Case study of a minibinder against a core-binding domain

The target is the core-binding (CB) domain-containing protein from a Chloroflexota bacterium.

Target sequence: MRGEAISSIRDSATVQAWVSGLREQWGEEPADMRARIAILQRFCAFVEREPDAIIEECSRDVDGGKRIRIKKRRFYSEKIDEFQASVEGDARAQARTGNIVRSFLIHNGIFMQGGVGGQ

Starting minibinder: SRMEKIYKIILELKEKYPKAPAKKFLEEVKKELEGFKLSDEELDEIFIFIRKNINPKLDEDLFNEVFN

Backbone model:
């Protein structure tokens, strides 16, 4: 049953886009992709949203492109901070957890705020 | 300046390997910058530079895997 839930989330279009983007950057699918998907699933439960819904809330389709909804991006940025602070582990494990969720958003075109002076 | 030299090297490597996967590109950057003995602050600046100017989707985990 636990494996079936992880497999179901992987069928989502936005999760497939995320996995594909990671494959392109790493040169292959990351060896820990199952663990990364499990972290995303926990974040989705934390915010009570499915993966595709998170991306839909953050963007708007206009004439062959996407436009970012800045207030929703900020909302999810703050939720990611809350989520990573809530997980067990030291500060490095918590930061990695948050970066995994940010990676999902980034690979779906939702660029997180704060390039200068960064986290 | 030191960071200007570093950024020039990174941009030249991107021009040399425009289609390489990000992991391979970063490995070449690490190789070319071995002599600089980069600090953690300099690595953070390099990550921000690459994300801003070269690869907006660069995963932080991938960068850390190569450099840390």
């Amino acid at each position: 049953m636990r494996g079936e839930a992880i497999s179901s989330i992987r069928d989502s279009a936005t999760v497939q886009a995320w996995v594909s983007g990671l494959r392109e950057q790493w040169g292959e699918e990351p060896a820990d992709m199952r663990a990364r998907i499990a972290i995303l699933q926990r974040f989705c439960a934390f915010v009570e949203r499915e993966p595709d819904a998170i991306i839909e809330e953050c963007s708007r389709d206009v004439d062959g492109g996407k436009r970012i909804r800045i207030k929703k991006r900020r909302f999810y940025s703050e939720k990611i901070d809350e989520f990573q602070a809530s997980v067990e582990g030291d500060a490095r494990a918590q930061a990695r957890t948050g970066n995994i969720v940010r990676s999902f958003l980034i690979h779906n075109g939702i660029f997180m705020q704060g390039g200068v002076g960064g986290q | 300046s030191r960071m200007e030299k570093i950024y020039k090297i990174i941009l030249e490597l991107k021009e040399k390997y425009p289609k390489a996967p990000a992991k391979k590109f970063l490995e070449e950057v690490k190789k070319e910058l071995e002599g600089f003995k980069l600090s953690d602050e300099e690595l953070d600046e390099i990550f921000i530079f690459i994300r801003k100017n070269i690869n907006p989707k660069l995963d932080e985990d991938l960068f850390n895997e190569v450099f840390n």

All structures and binding outcomes described here come from computation, and none has been measured.

The first step, L62F, has a negative predicted effect, so the starting design remains the incumbent, the best design so far and the basis for the next step. Binder Leu62, in helix 4, rests against target Gln25 and Trp26, as does the phenylalanine. Nearby, binder Asn55 and the backbone of Lys57 lose their hydrogen bonds to Gln25, while Asp59 gains one. The larger ring may disturb this polar network.

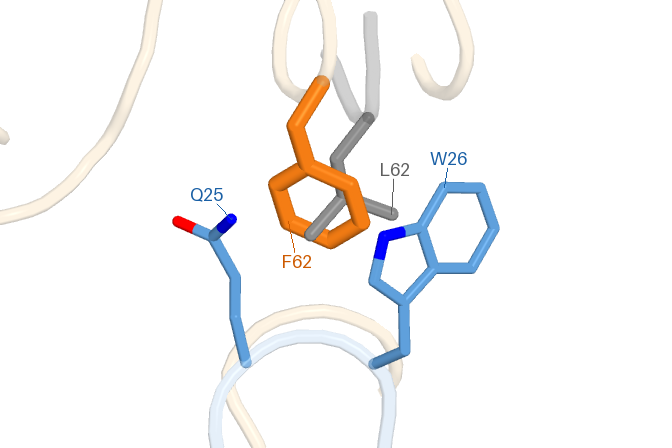
L62F beside target Gln25 and Trp26, with the old side chain in gray, the new one in orange and target residues in blue. Throughout, dashed lines are the polar contacts of just the one model drawn; a bond that most other predictions lack is treated as absent in the text.

Combining K23F, K57S and L62M is expected to hurt, and the set is dropped. In the incumbent, Lys23 and Leu62 both touch target Trp26, and loop residue Lys57 lies against target Ile106 and Phe111. Serine lacks the long carbon chain that lets lysine cover such nonpolar groups, but the variant has no reliable placement on the target, and no single replacement can be blamed.

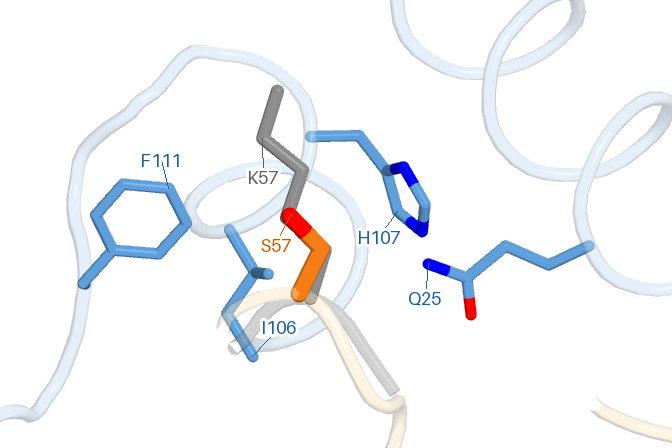
K57S with target Gln25, Ile106, His107 and Phe111.

A variant carrying K57L, L58F and E65P comes out far behind in the prediction. Binder Leu58 originally only grazes target Gln25, while Glu65 leans on target Trp26. The new binding arrangement is uncertain. Proline could disrupt helix 4, although the two loop replacements may matter as much.

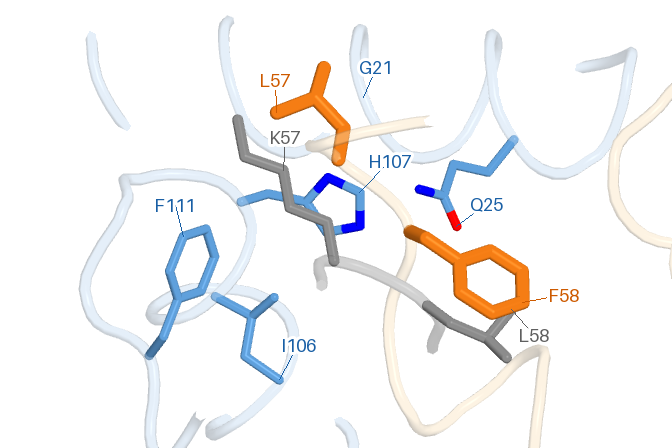
K57L and L58F near target Gln25, Ile106 and Phe111.

With I48V the prediction is essentially unchanged, and the replacement is not kept. Binder Ile48, in helix 3, has no persistent partner on the target. Valine picks up a nonpolar contact with target Val116, to no evident benefit.

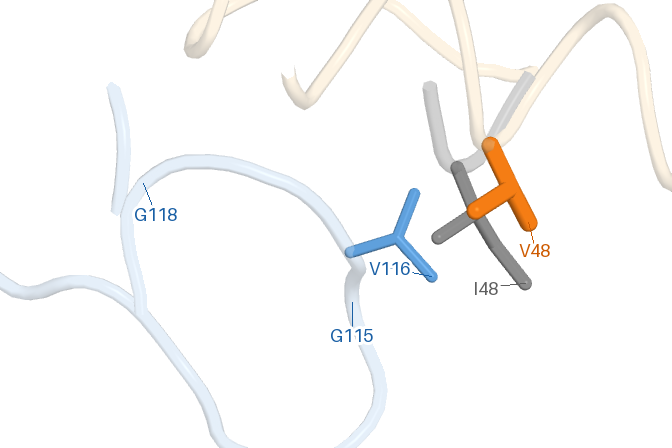
I48V near target Gly115, Val116 and Gly118.

D59N is predicted to stabilize the complex and gives a new incumbent. In the binder's loop, Asp59 touches target Leu22, hydrogen-bonds to Ser103 and bonds through its backbone to Gln25. Asparagine lies against target Ile106 instead, and the backbone bond from binder Lys57 to Gln25 also disappears. A neutral amide may be easier to hold beside a nonpolar side chain in this setting, but the contacts alone do not explain the gain.

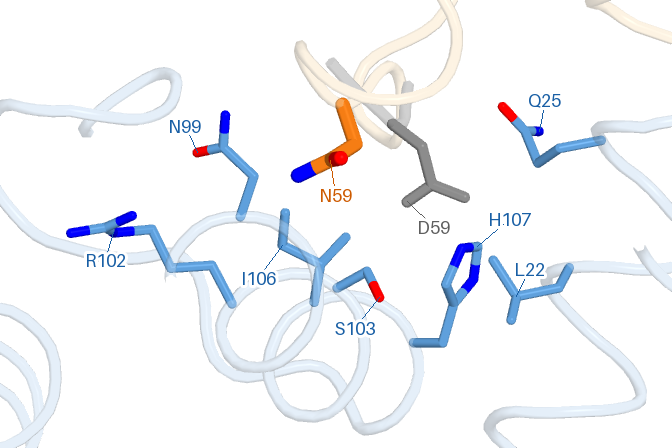
D59N among target Leu22, Gln25, Ser103 and Ile106.

Together, K23W, N55S and P56W have a strongly negative predicted effect and are discarded. The incumbent holds target Gln25 through the Lys23 backbone and through Asn55, while its Pro56 brushes target Phe111. Two bulky rings and a shorter polar side chain could upset this arrangement, though the variant cannot be positioned well enough to tell.

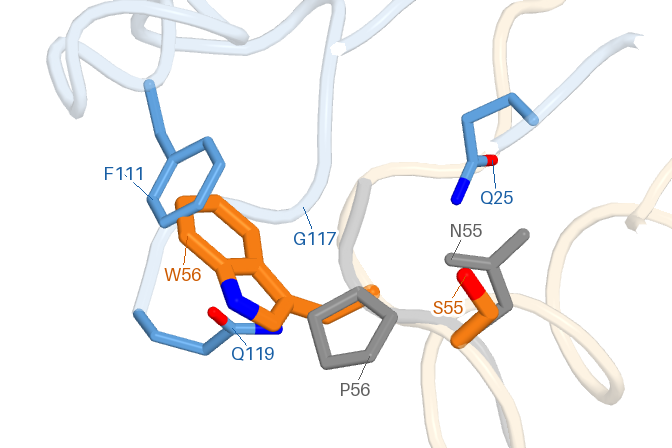
P56W and N55S overlaid on the earlier pose, with target Gln25 and Phe111.

P21Y is expected to hurt considerably. Binder Pro21 sits in the loop just before helix 2, against target Gly27, and no dependable complex emerges with tyrosine. Proline's compact ring probably suits the close approach that glycine allows, and it may also hold the neighbouring backbone in place for bonding to target Gln25.

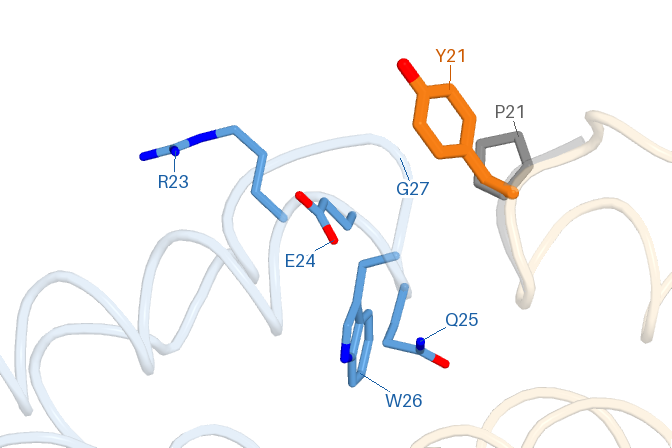
P21Y beside target Gln25, Trp26 and Gly27.

L62F, now made alongside Asn59, is predicted to destabilize the complex greatly. Leucine's contacts with target Gln25 and Trp26 give way to an uncertain binding mode. This second loss suggests that the site accommodates an aromatic ring poorly.

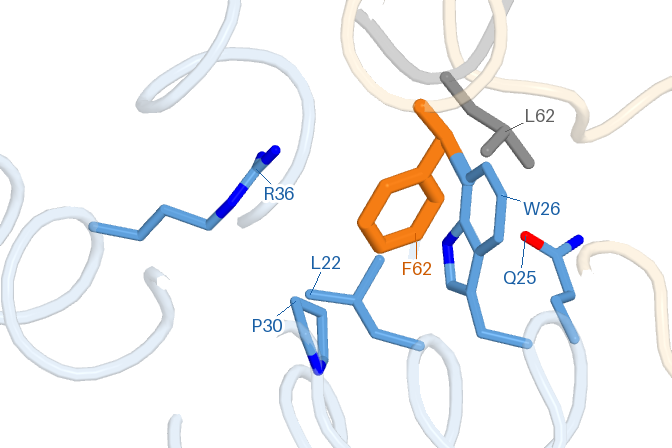
L62F with target Leu22, Gln25, Trp26 and Arg36.

The replacement R51K falls far behind in the prediction. Binder Arg51, in helix 3, has no lasting target contact here, and the lysine variant has no trustworthy placement, so contacts offer no explanation. Keeping the positive charge is evidently not enough.

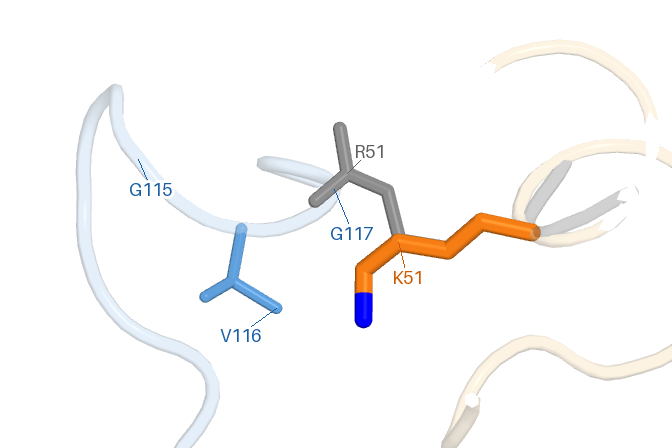
R51K overlaid on the earlier pose, near target Gly115, Val116 and Gly117.

With E60Y the modelled interface improves greatly, and this variant becomes the incumbent. At binder position 60, in helix 4, both glutamate and tyrosine only skim target Asn99, and binder Asp61 loses its salt bridge to target Arg96. Tyrosine removes a charge and offers a broad ring for packing, but the contacts at this step do not account for so large a gain.

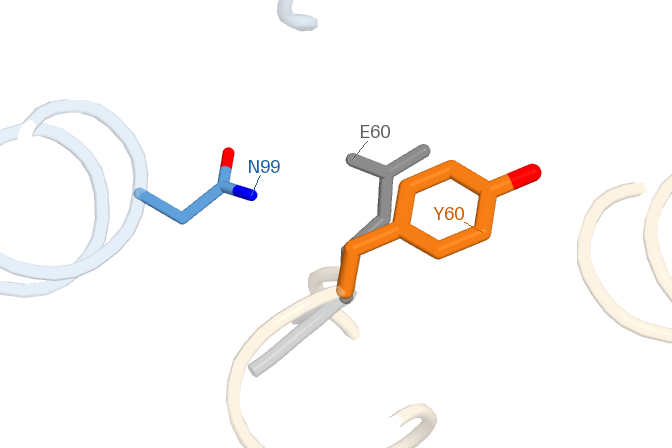
E60Y beside target Asn99.

The predicted effect of K23Y is strongly negative, so lysine stays. In binder helix 2, either residue makes a backbone-to-backbone hydrogen bond with target Gln25 and rests on Trp26. These unchanged contacts leave the loss unexplained.

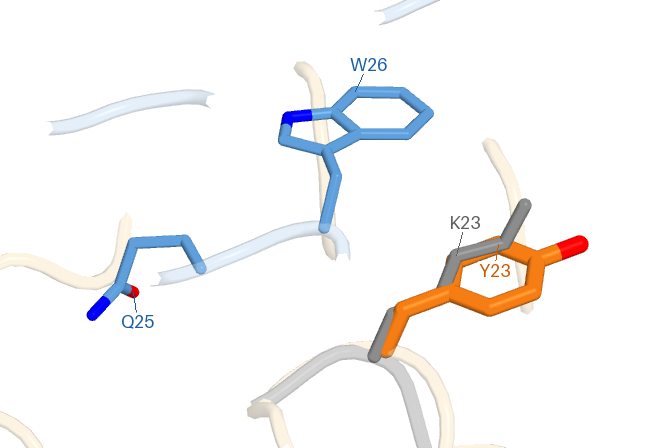
K23Y with target Gln25 and Trp26.

When F47M, R51N and N59E are made together, the modelled interface deteriorates sharply. Binder Met47 and Asn51 both gain contact with target Val116. Asn59, which by now bonds to the backbone of target Asn99 and touches Ile106, gives way to a glutamate bonded to target Ser103 and His107. Binder Asp61 regains its salt bridge to Arg96, while Lys57 leaves target Phe111. The added contacts thus bring no net benefit. Losing Arg51 is a plausible cause, given R51K, but is not isolated here.

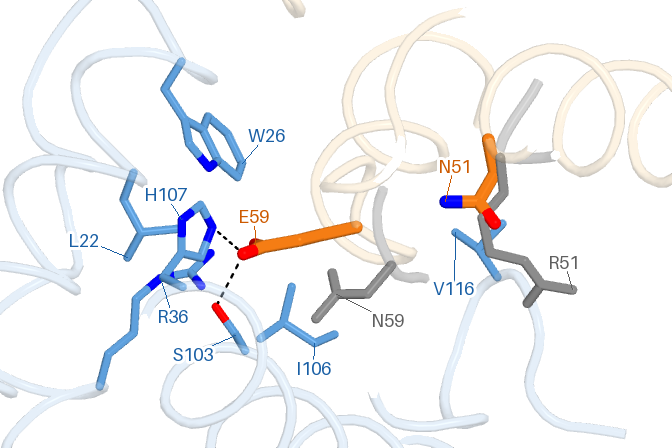
N59E and R51N with target Ser103, Ile106, His107 and Val116.

The set K57I, L62F and E65F is expected to hurt badly. It alters the binder lysine that spans target Ile106, His107 and Phe111, plus two residues that touch target Trp26, and leaves no well-defined complex. L62F has already lost on its own, though the other two replacements may contribute.

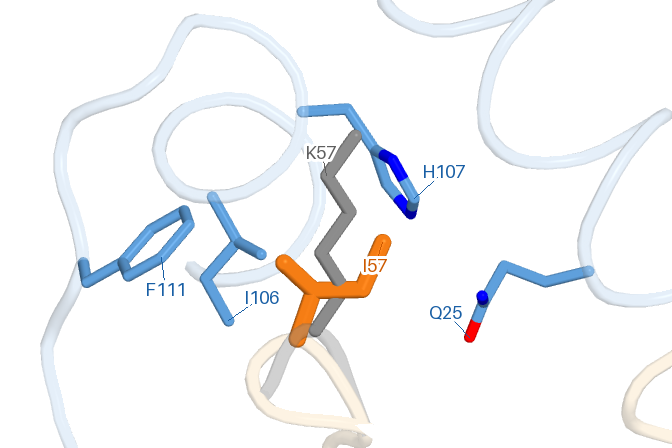
K57I overlaid on the earlier pose, with target Ile106, His107 and Phe111.

The set K57R, N59D and E65S comes out ahead in the prediction, and all three pass into the incumbent. Binder Arg57 keeps lysine's contacts with target His107 and Phe111, gives up Ile106 and adds a hydrogen bond to the His107 backbone. The restored Asp59 still touches Ile106 but trades the bond to target Asn99 for bonds to Ser103 and His107. Ser65, like glutamate, rests on target Trp26.

Elsewhere, binder Arg51 now bonds to the backbone of target Met112, and Tyr60 settles against target Asn99 and Gln113. Arginine's hydrogen-bond donors and aspartate's acceptors may complement each other around His107, which could explain why aspartate is acceptable here after losing to asparagine earlier. The credit, however, belongs to the set.

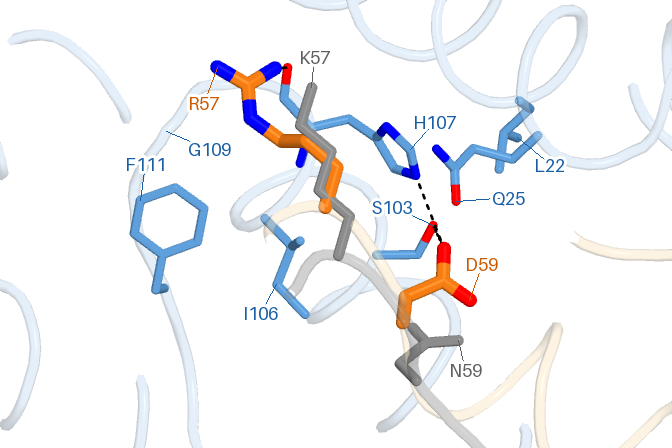
K57R and N59D with target Ser103, Ile106, His107 and Phe111.

L62I is about neutral in the prediction and is not adopted. Isoleucine preserves the contacts with target Gln25 and Trp26, although binder Arg57 loses touch with target Phe111. An aliphatic side chain of leucine's size seems to be tolerated where phenylalanine is not.

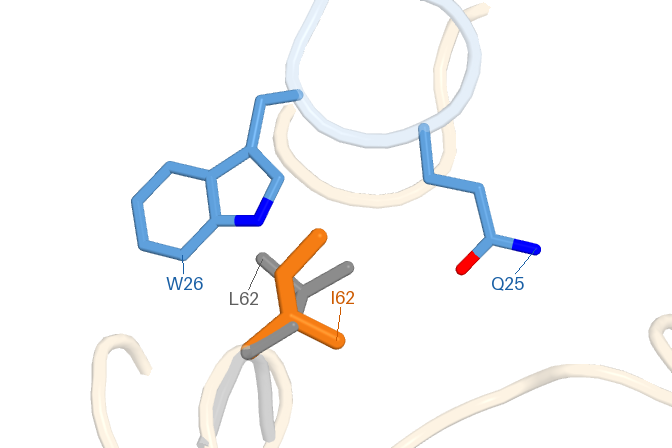
L62I beside target Gln25 and Trp26.

Jointly, A22H, R57L and N64T are predicted to destabilize the complex severely. Binder His22 keeps alanine's backbone bond to target Gln25 but shifts its packing from Gln25 to Trp26. Leu57 touches target Ile106 and His107, lacking arginine's hydrogen bond and its reach to Phe111. Thr64 loses a faint contact with target Asn99, and binder Tyr60 loses its packing on target Gln113 and its bond to the Gly114 backbone. Any of these changes could contribute.

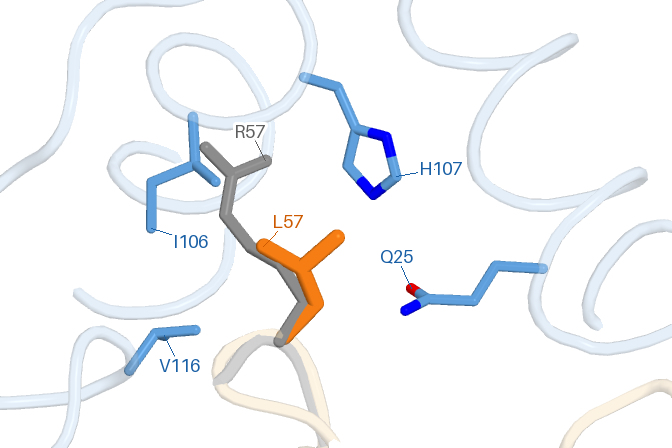
R57L with target Ile106 and His107, the old binder overlaid on the new pose.

N64K comes out far behind in the prediction. Binder Asn64, in helix 4, makes only glancing contact with target Asn99, and the variant's placement is unreliable. Lysine's length or charge may be unwelcome, but so faint a contact cannot settle the reason.

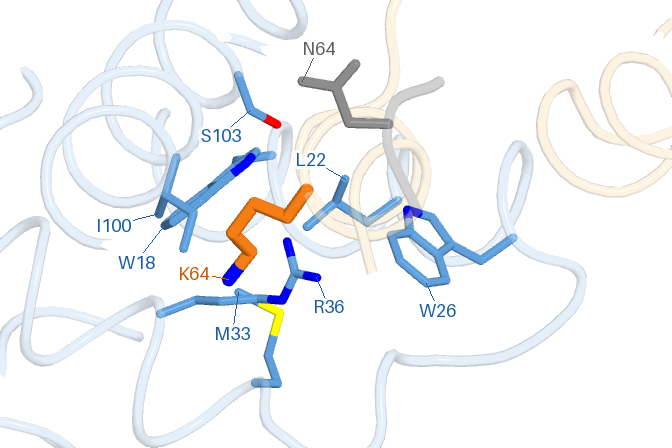
N64K overlaid on the earlier pose, near target Trp26, Arg36 and Ile100.

I48L makes no appreciable predicted difference, and the incumbent stands. Neither side chain engages the target steadily from helix 3, which fits the earlier indifference to valine.

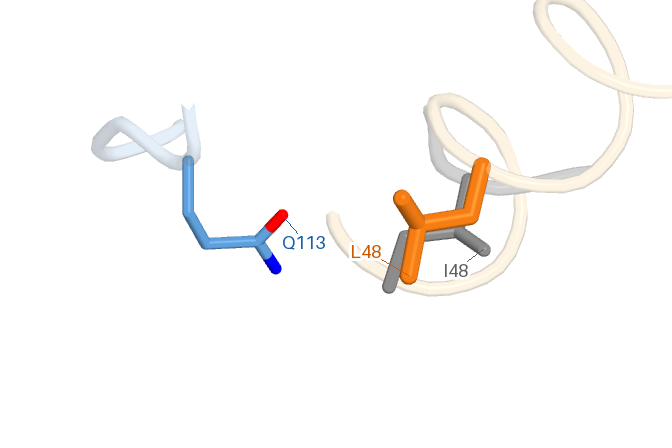
I48L near target Gln113.

The best design overall carries K57R, E60Y and E65S, with position 59 back at aspartate. It comes out far ahead of the start in the prediction, and its interface is modelled with confidence.

Final minibinder: SRMEKIYKIILELKEKYPKAPAKKFLEEVKKELEGFKLSDEELDEIFIFIRKNINPRLDYDLFNSVFN

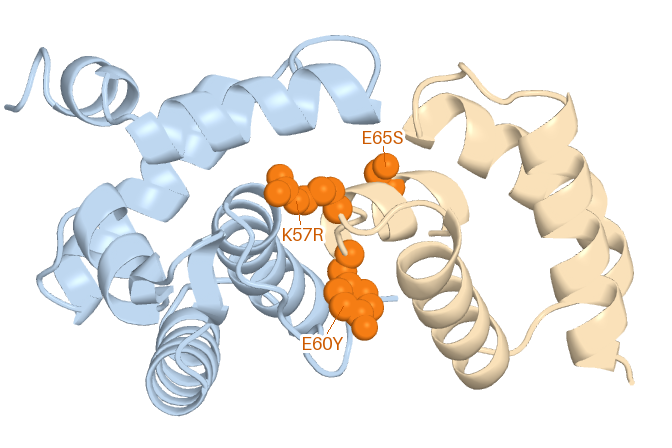
The final complex, with the target in pale blue, the binder in pale orange and side chains that differ from the start as orange spheres.

The predictions favor a binder that surrounds target Gln25 and Trp26. Binder Ala22 and Lys23 bond to the Gln25 backbone through their own, Asn55 adds a hydrogen bond, and Lys23, Leu62 and Ser65 lie against Trp26. Position 62 is best served by leucine or isoleucine, and a compact proline suits position 21, against target Gly27.

Along target Ser103 to Phe111, the favored combination is a long hydrogen-bond donor, Arg57, with a short polar residue at 59, aspartate in this setting. Binder Tyr60, the one replacement with a large predicted gain of its own, ends up packed against target Asn99, Gln113 and Gly114 and hydrogen-bonded to the latter two. Binder Asp61 pairs its negative charge with target Arg36 and Arg96, Arg51 bonds to the backbone of target Met112, and Asn68 bonds to target Gln119.

The predictions disfavor tyrosine at binder positions 21 and 23, phenylalanine at 62, and lysine at 51 and 64. Shorter side chains at 57 also fare poorly, though they appear only in combinations, while exchanges among similar aliphatic residues at 48 are expected to make little difference.